# Designing a minibinder against a Myxococcota hemerythrin

The surface we are concerned with is a helical face of the hemerythrin HHE cation binding domain protein from Myxococcota. Its helices display a mixture of charged, polar and nonpolar side chains, and the question was what a 92-residue minibinder should set against them.

The target sequence: MDTIYDALKQDHRELEELMTKLVETEGDSEERAKLFEDFSELLEKHSHAEERAFYSKVLARPETRGKTAHGVKEHCEAAELLDELKETERSSPGWLHKMKKLREDVKHHIDEEENELFPKAKTVLSAEQAQQIGNSFKKEKRVEDAG

The starting binder: NKLYYIEKILQKLAENPDAFFRFARKFMKIVKIMEIDDDGYEDLFDEYIEKAAKQIEKKNDDDDIDDDEALKILDKVMDKELKKAEKKKKKQ

Backbone model:
Amino acid sequence: MDTIYDALKQDHRELEELMTKLVETEGDSEERAKLFEDFSELLEKHSHAEERAFYSKVLARPETRGKTAHGVKEHCEAAELLDELKETERSSPGWLHKMKKLREDVKHHIDEEENELFPKAKTVLSAEQAQQIGNSFKKEKRVEDAG
Amino acid sequence: NKLYYIEKILQKLAENPDAFFRFARKFMKIVKIMEIDDDGYEDLFDEYIEKAAKQIEKKNDDDDIDDDEALKILDKVMDKELKKAEKKKKKQ
Repeated sequence: MDTIYDALKQDHRELEELMTKLVETEGDSEERAKLFEDFSELLEKHSHAEERAFYSKVLARPETRGKTAHGVKEHCEAAELLDELKETERSSPGWLHKMKKLREDVKHHIDEEENELFPKAKTVLSAEQAQQIGNSFKKEKRVEDAG
Repeated sequence: NKLYYIEKILQKLAENPDAFFRFARKFMKIVKIMEIDDDGYEDLFDEYIEKAAKQIEKKNDDDDIDDDEALKILDKVMDKELKKAEKKKKKQ
């Protein structure tokens, strides 16, 4: 059974692929619009489900509290930049510049999670707890789909 | 008994994703307004939980505090701290 770490990493790879494709698009193409919609939905669903299912469990522990708080901060910063992108003309040079900045921020966030938060979380969560949290994460993402 | 209430608040946040989400969003608004750096997050988090625990302890002559009361007190602490942060920003 997949753990929360496996589920989050799977989303991380999908987010990374979408961002790479996005910065390679030109102007206000149909391709850019569709990729951005897909990226926006995944990023928002991932971040919200992660906070509800995973961060809520590890915030209570001193070993993970600092990195969890940083993760929430980075989710908020990414959401603000995503909102700015939604209000910027996709054909403008400023849109691509902001999208590249968002990509850098999200890649940094992913790196901190996988290399710093996850190792710390493994010291305070059992394998069974990590599997249960993984199941909860997938359920929370399905709730976000219905909204 | 302050430690007991600290642990109870943290446990209730872990058990209630909606309450955690409300707390996390208010906390991050304050962090942004006050420009708290990477080193200050844990101290600020602990400060707010301790403030809520102190208020719960002060009310504890009525026996057990119910789960809704503990989280309501945390919400009030976070609202008050957010107002303080907003006033400080206006003076800058």

Every structure and outcome here came from a prediction model, and none was measured at the bench. A script chose the substitutions, all in the binder, and each variant was built on the running best and compared with it.

## 1. Y48F

We begin in the binder's helix 3, where Y48F removed a hydroxyl. The model could not place the starting design with confidence, so Y48 had no contacts to assign.

Predicted affinity was essentially unchanged, and the starting design remained the running best. F48 made no consistent contact with the target.

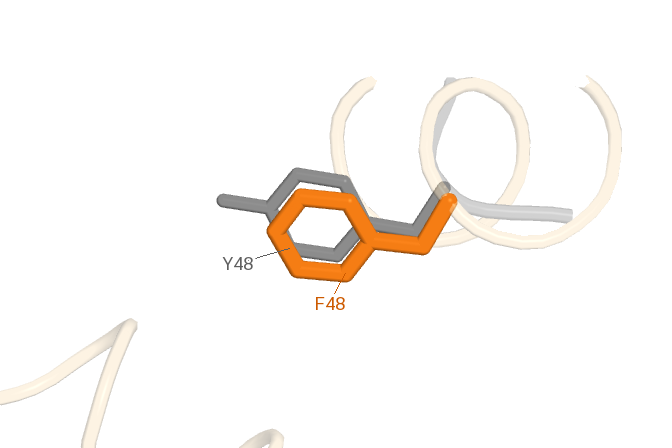
Y48F is shown with the old side chain in gray and the new one in orange; target residues, blue in these close-ups, are too distant to appear here. Each close-up shows one of several predicted models, with close polar atoms joined by dashes; the description keeps to bonds found in a majority of the models.

## 2. L10F

L10F put an aromatic ring into helix 1. The old leucine likewise had no reliable position against the target.

This substitution was predicted to strengthen binding, and it was carried forward. F10 lay against the target's L59, A60 and R65. Those residues offer nonpolar surface, including the stem of the arginine, which a broad ring probably covered better than leucine could.

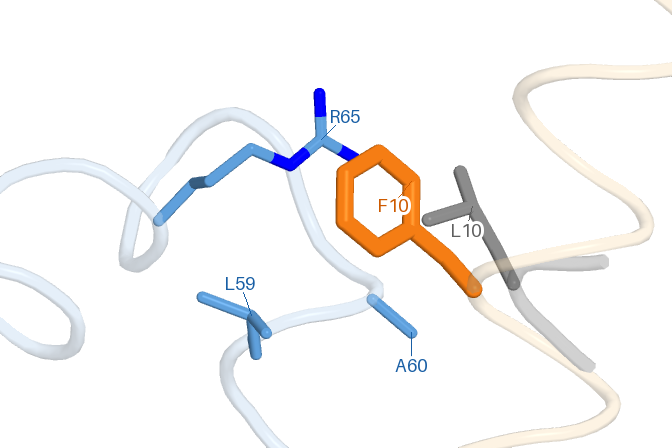
L10F is shown beside target residues L59, A60 and R65.

## 3. F21Y

In helix 2, F21 rested against the target's H48 and R52. F21Y added a hydroxyl to its ring.

Predicted affinity was higher, and this variant became the running best. Y21 kept those partners and also reached the target's E51, although binder R25 lost touch with target C76. A ring with a polar tip may suit these polar surroundings better.

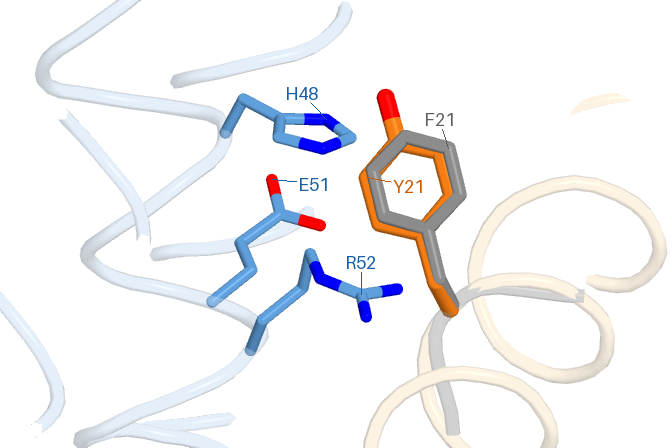
F21Y is shown with target residues H48, E51 and R52.

## 4. D18E+F20Y

D18E+F20Y enlarged two side chains in helix 2. D18 had formed a salt bridge with the target's R52, while F20 sat against its E51, Y55, S56 and L59.

The pair was computed to be strongly unfavorable and was dropped. The binder shifted: E18 had no steady partner, Y20 retained only E51, and binder A14 and P17 left target K57 and R52. Helix 3 gained contacts, including a salt bridge from binder D46 to target R65. Extra length may have spoiled a close fit, but we cannot say at which position.

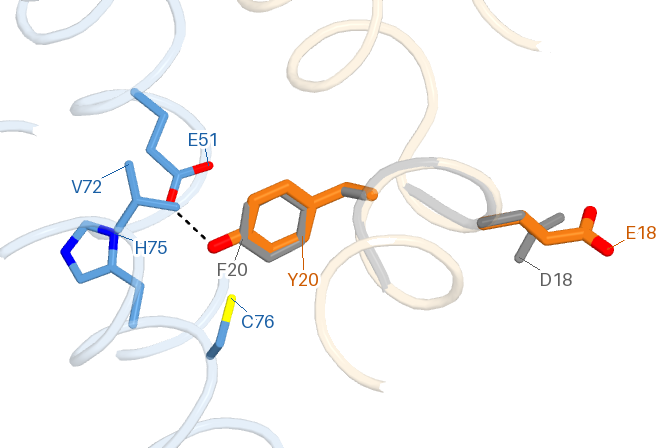
D18E+F20Y is shown with the old binder laid onto the new pose, near target residues E51, V72, H75 and C76.

## 5. M28L

Further along helix 2, M28 lay across the target's V72, K73 and C76. M28L replaced it with a shorter, branched side chain.

By the model, this variant was less likely to bind, so methionine stayed. L28 no longer reached V72. Binder Y21 gained a hydrogen bond to target E51, but R25 lost its salt bridge to that glutamate, and A14 lost its backbone hydrogen bond to target K57. Methionine's reach probably helped seat the helix.

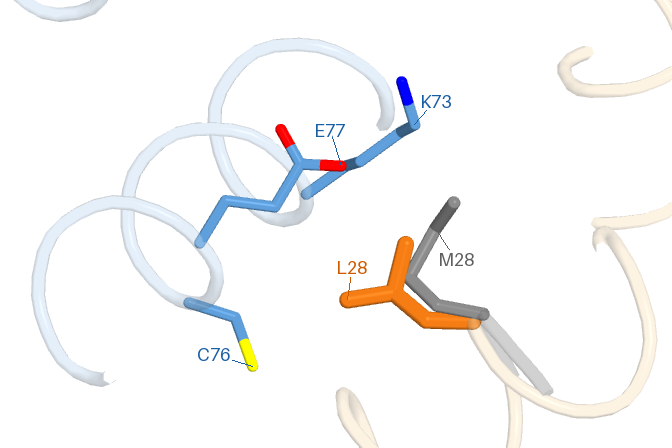
M28L is shown with the old binder laid onto the new pose, beside target residues K73, C76 and E77.

## 6. F10L+A24G

F10L+A24G made two side chains smaller. F10 had covered the target's L59, A60 and R65, whereas A24, in helix 2, only grazed its E51 and V72.

Predicted affinity was lower, and neither substitution was kept. L10 merely brushed A60 and R65, and G24 made no lasting contact. The thinner packing at position 10 agreed with variant 2, though glycine, which tends to destabilize helices, may have contributed too.

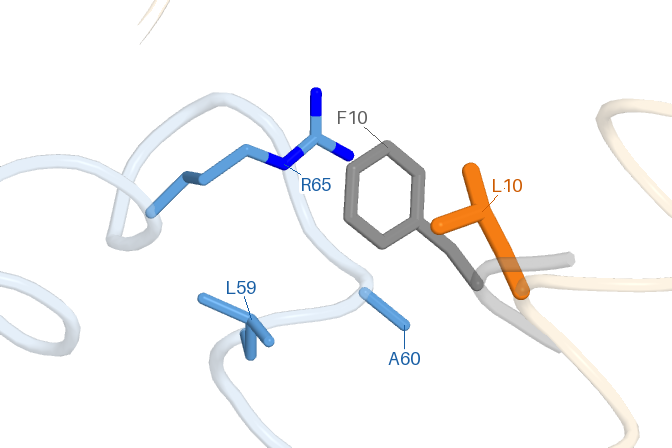
F10L is shown against target residues L59, A60 and R65.

## 7. A24L

A24L placed a larger hydrophobic side chain where alanine had skimmed the target's E51 and V72.

It was predicted to weaken binding and was set aside. L24 did press against both residues, and binder Y41 gained a hydrogen bond to the backbone of target H70, but binder Y21 lost its packing against target E51 and R52. The branched side chain may have filled space at its neighbor's expense.

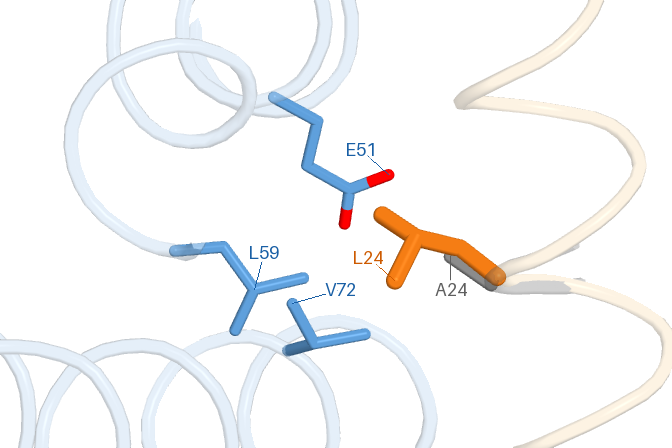
A24L is shown among target residues E51, L59 and V72.

## 8. A24N

A24N swapped the same alanine, with its faint contacts to target E51 and V72, for a polar amide.

The model saw little difference, so the running best stood. N24 leaned on V72 but formed no hydrogen bond to the target, and any packing gain may have been offset by shielding a polar group from water.

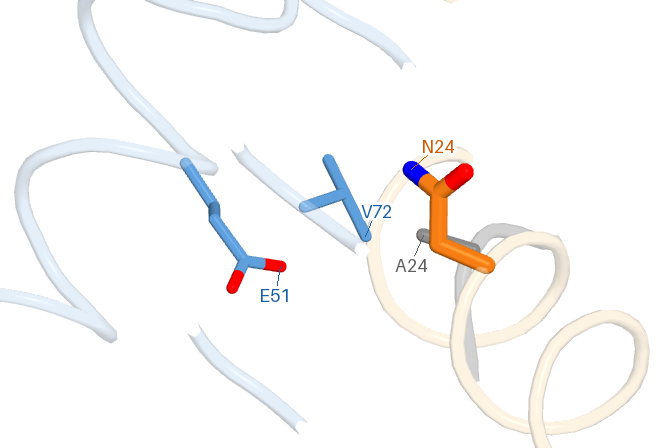
A24N is shown with target residues E51 and V72.

## 9. A24M

A24M introduced a long, flexible side chain in place of that light touch on target E51 and V72.

This variant was more likely to bind, by the model, and became the running best. M24 settled against the target's A69 and V72, while binder Y21 gave up its contact with target R52. Unbranched methionine apparently reached a nonpolar spot, A69, that leucine and asparagine had missed.

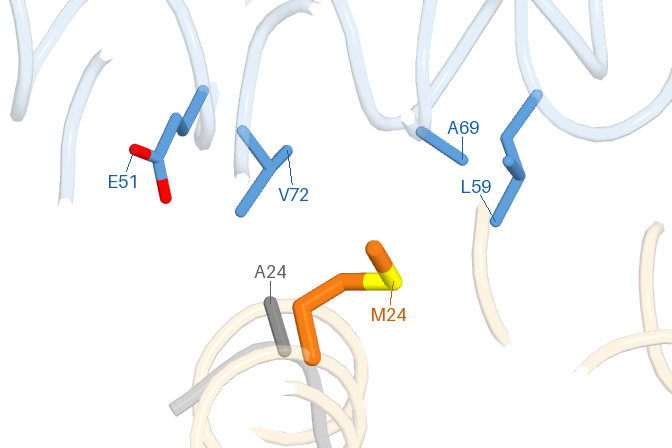
A24M is shown among target residues E51, L59, A69 and V72.

## 10. F20H+Y41L

F20H+Y41L changed helices 2 and 3 together. F20 had rested on the target's E51, Y55, S56 and L59, and Y41 on its A69, H70 and K73.

Predicted affinity was much higher, and both substitutions were carried forward. H20 stayed against Y55, S56 and L59 and formed a hydrogen bond to the backbone of E51. L41 kept the tyrosine's partners. Binder V31 now met target K73, and binder E42 both packed against and hydrogen-bonded to target H70. Histidine's compact, polar ring may have fitted better, and leucine may have let helix 3 draw closer, but neither was tried alone.

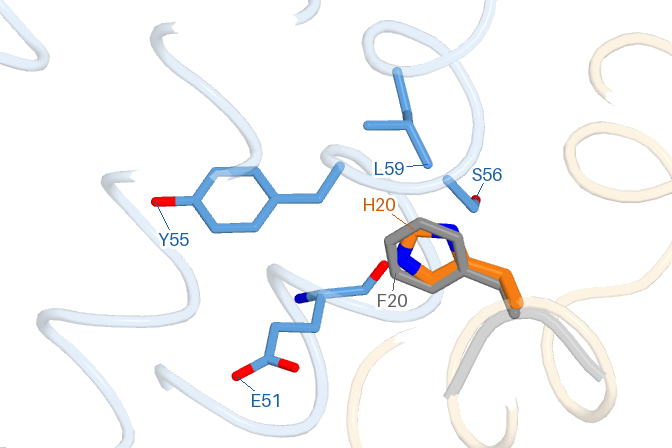
F20H is shown with target residues E51, Y55, S56 and L59.

## 11. I36F

I36F enlarged a residue in the loop between helices 2 and 3, where isoleucine had scarcely touched the target's K73.

The substitution was computed to be unfavorable and was not kept. F36 made no better contact with K73. Binder M28 reached target A69, but E42 lost its hold on target H70, suggesting that the bulkier loop disturbed helix 3.

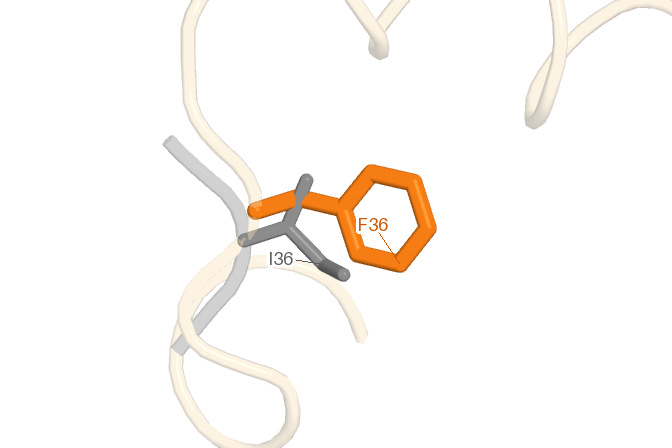
I36F is shown with no target residue close enough to be drawn.

## 12. H20R+F45L

H20R+F45L replaced two rings. H20 had bonded to the target's E51 backbone and lain against Y55, S56 and L59, while F45, in helix 3, covered target L59 and R65.

Predicted affinity fell sharply, and the running best stood. The model could no longer settle on a pose, so there were no contacts to explain the result. Arginine may have been too long, or leucine too small, and their effects cannot be separated.

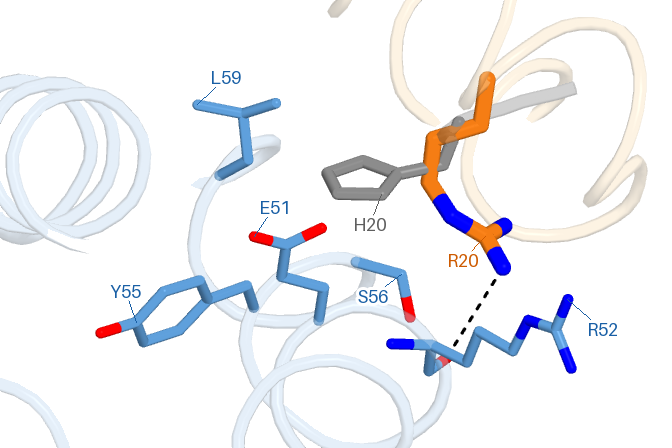
H20R is shown with target residues E51, R52, Y55, S56 and L59.

## 13. D46N

D46N removed a negative charge from helix 3, at a residue with no steady target partner.

The change was computed to be roughly neutral and was not adopted. N46 just grazed target R65. Target H70 lost its contacts with binder E42 but gained a hydrogen bond from binder D38, perhaps an even trade.

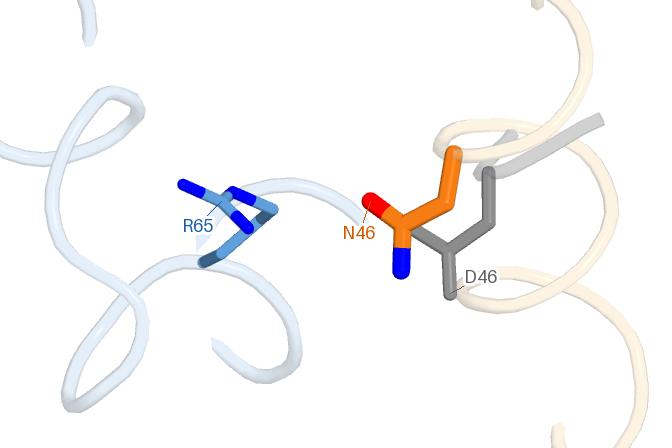
D46N is shown near target residue R65.

## 14. F45Y

F45Y added a hydroxyl to the helix 3 ring that sat against the target's L59 and R65.

This was predicted to weaken binding, so phenylalanine remained. Y45 held R65 but lost L59. Binder F10 also left L59, though M24 reached it, and binder L41 left target A69. The hydrogen bond to target H70 passed from binder E42 to D38. Unlike position 21, this site bordered a nonpolar patch, which the hydroxyl probably disrupted.

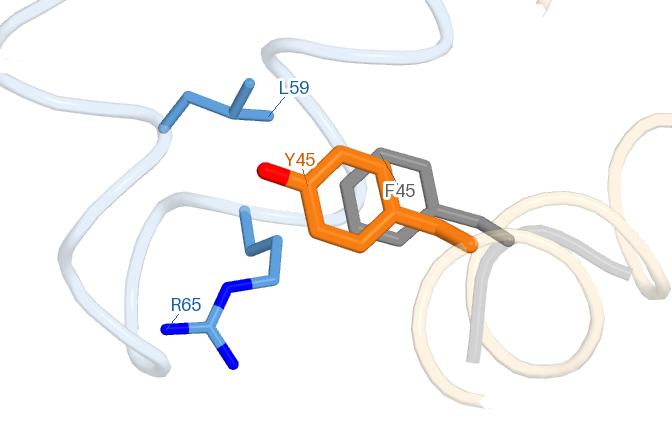
F45Y is shown beside target residues L59 and R65.

## 15. K87A

K87A trimmed a helix 4 lysine that made no regular contact with the target.

Predicted affinity stayed about level, and the running best was retained. A87 was also clear of the target. Binder Y21 regained target R52, to no evident benefit.

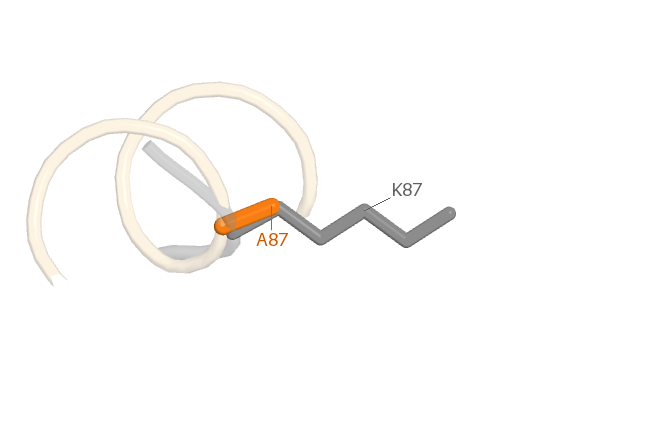
K87A is shown with no target residue in drawing range.

## 16. I65V

I65V shortened a binder loop residue that had no stable contact with the target.

The model rated this variant about the same, and it was not carried forward. Binder V65 found no partner either, so the small change probably mattered little, although Y21 again touched target R52.

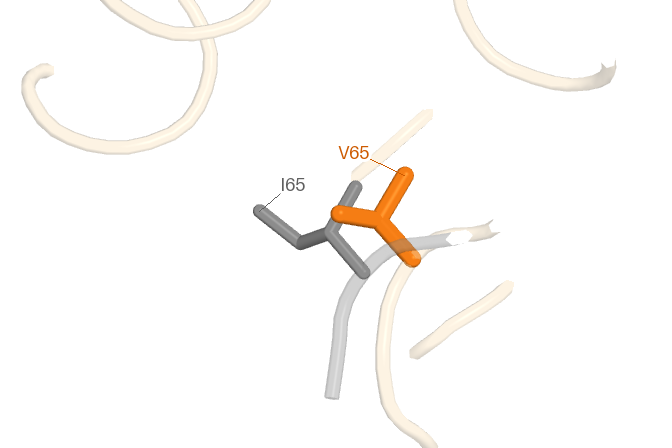
I65V is shown with no target residue nearby to draw.

## What the predictions favor

The best design was variant 10, carrying L10F+F20H+F21Y+A24M+Y41L. Its interface was confidently predicted, and by the model it was far more likely to bind than the starting design.

Its sequence: NKLYYIEKIFQKLAENPDAHYRFMRKFMKIVKIMEIDDDGLEDLFDEYIEKAAKQIEKKNDDDDIDDDEALKILDKVMDKELKKAEKKKKKQ

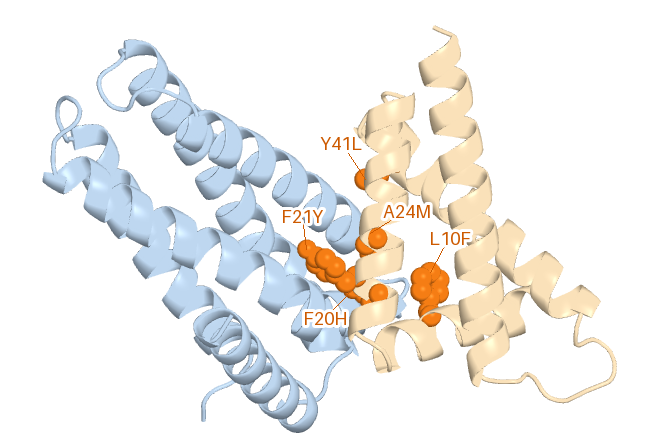
The final complex is shown with the target in pale blue, the binder in pale orange and the side chains that differ from the start as orange spheres.

So what does this target want? The predictions favor hydrophobic cover around its L59 and R65, supplied by phenylalanines at binder positions 10 and 45. Along its A69, V72, K73 and C76, they favor flexible methionines at binder positions 24 and 28. Near its E51, they favor rings with polar groups: tyrosine at 21, and histidine at 20, which was supported only together with leucine at 41.

Polar contacts completed the modelled interface. Binder D18, R25, K32 and D38 formed salt bridges with target R52, E51, E80 and K73, respectively, while binder E42 hydrogen-bonded to target H70 and the A14 backbone to target K57. Their individual worth was not isolated.

The predictions argue against leucine at binder positions 10, 24 or 28, a hydroxyl at 45, an aromatic ring at 36, and the pairs D18E+F20Y and H20R+F45L. Above all, they favor side chains that fit the target without displacing their neighbors' contacts.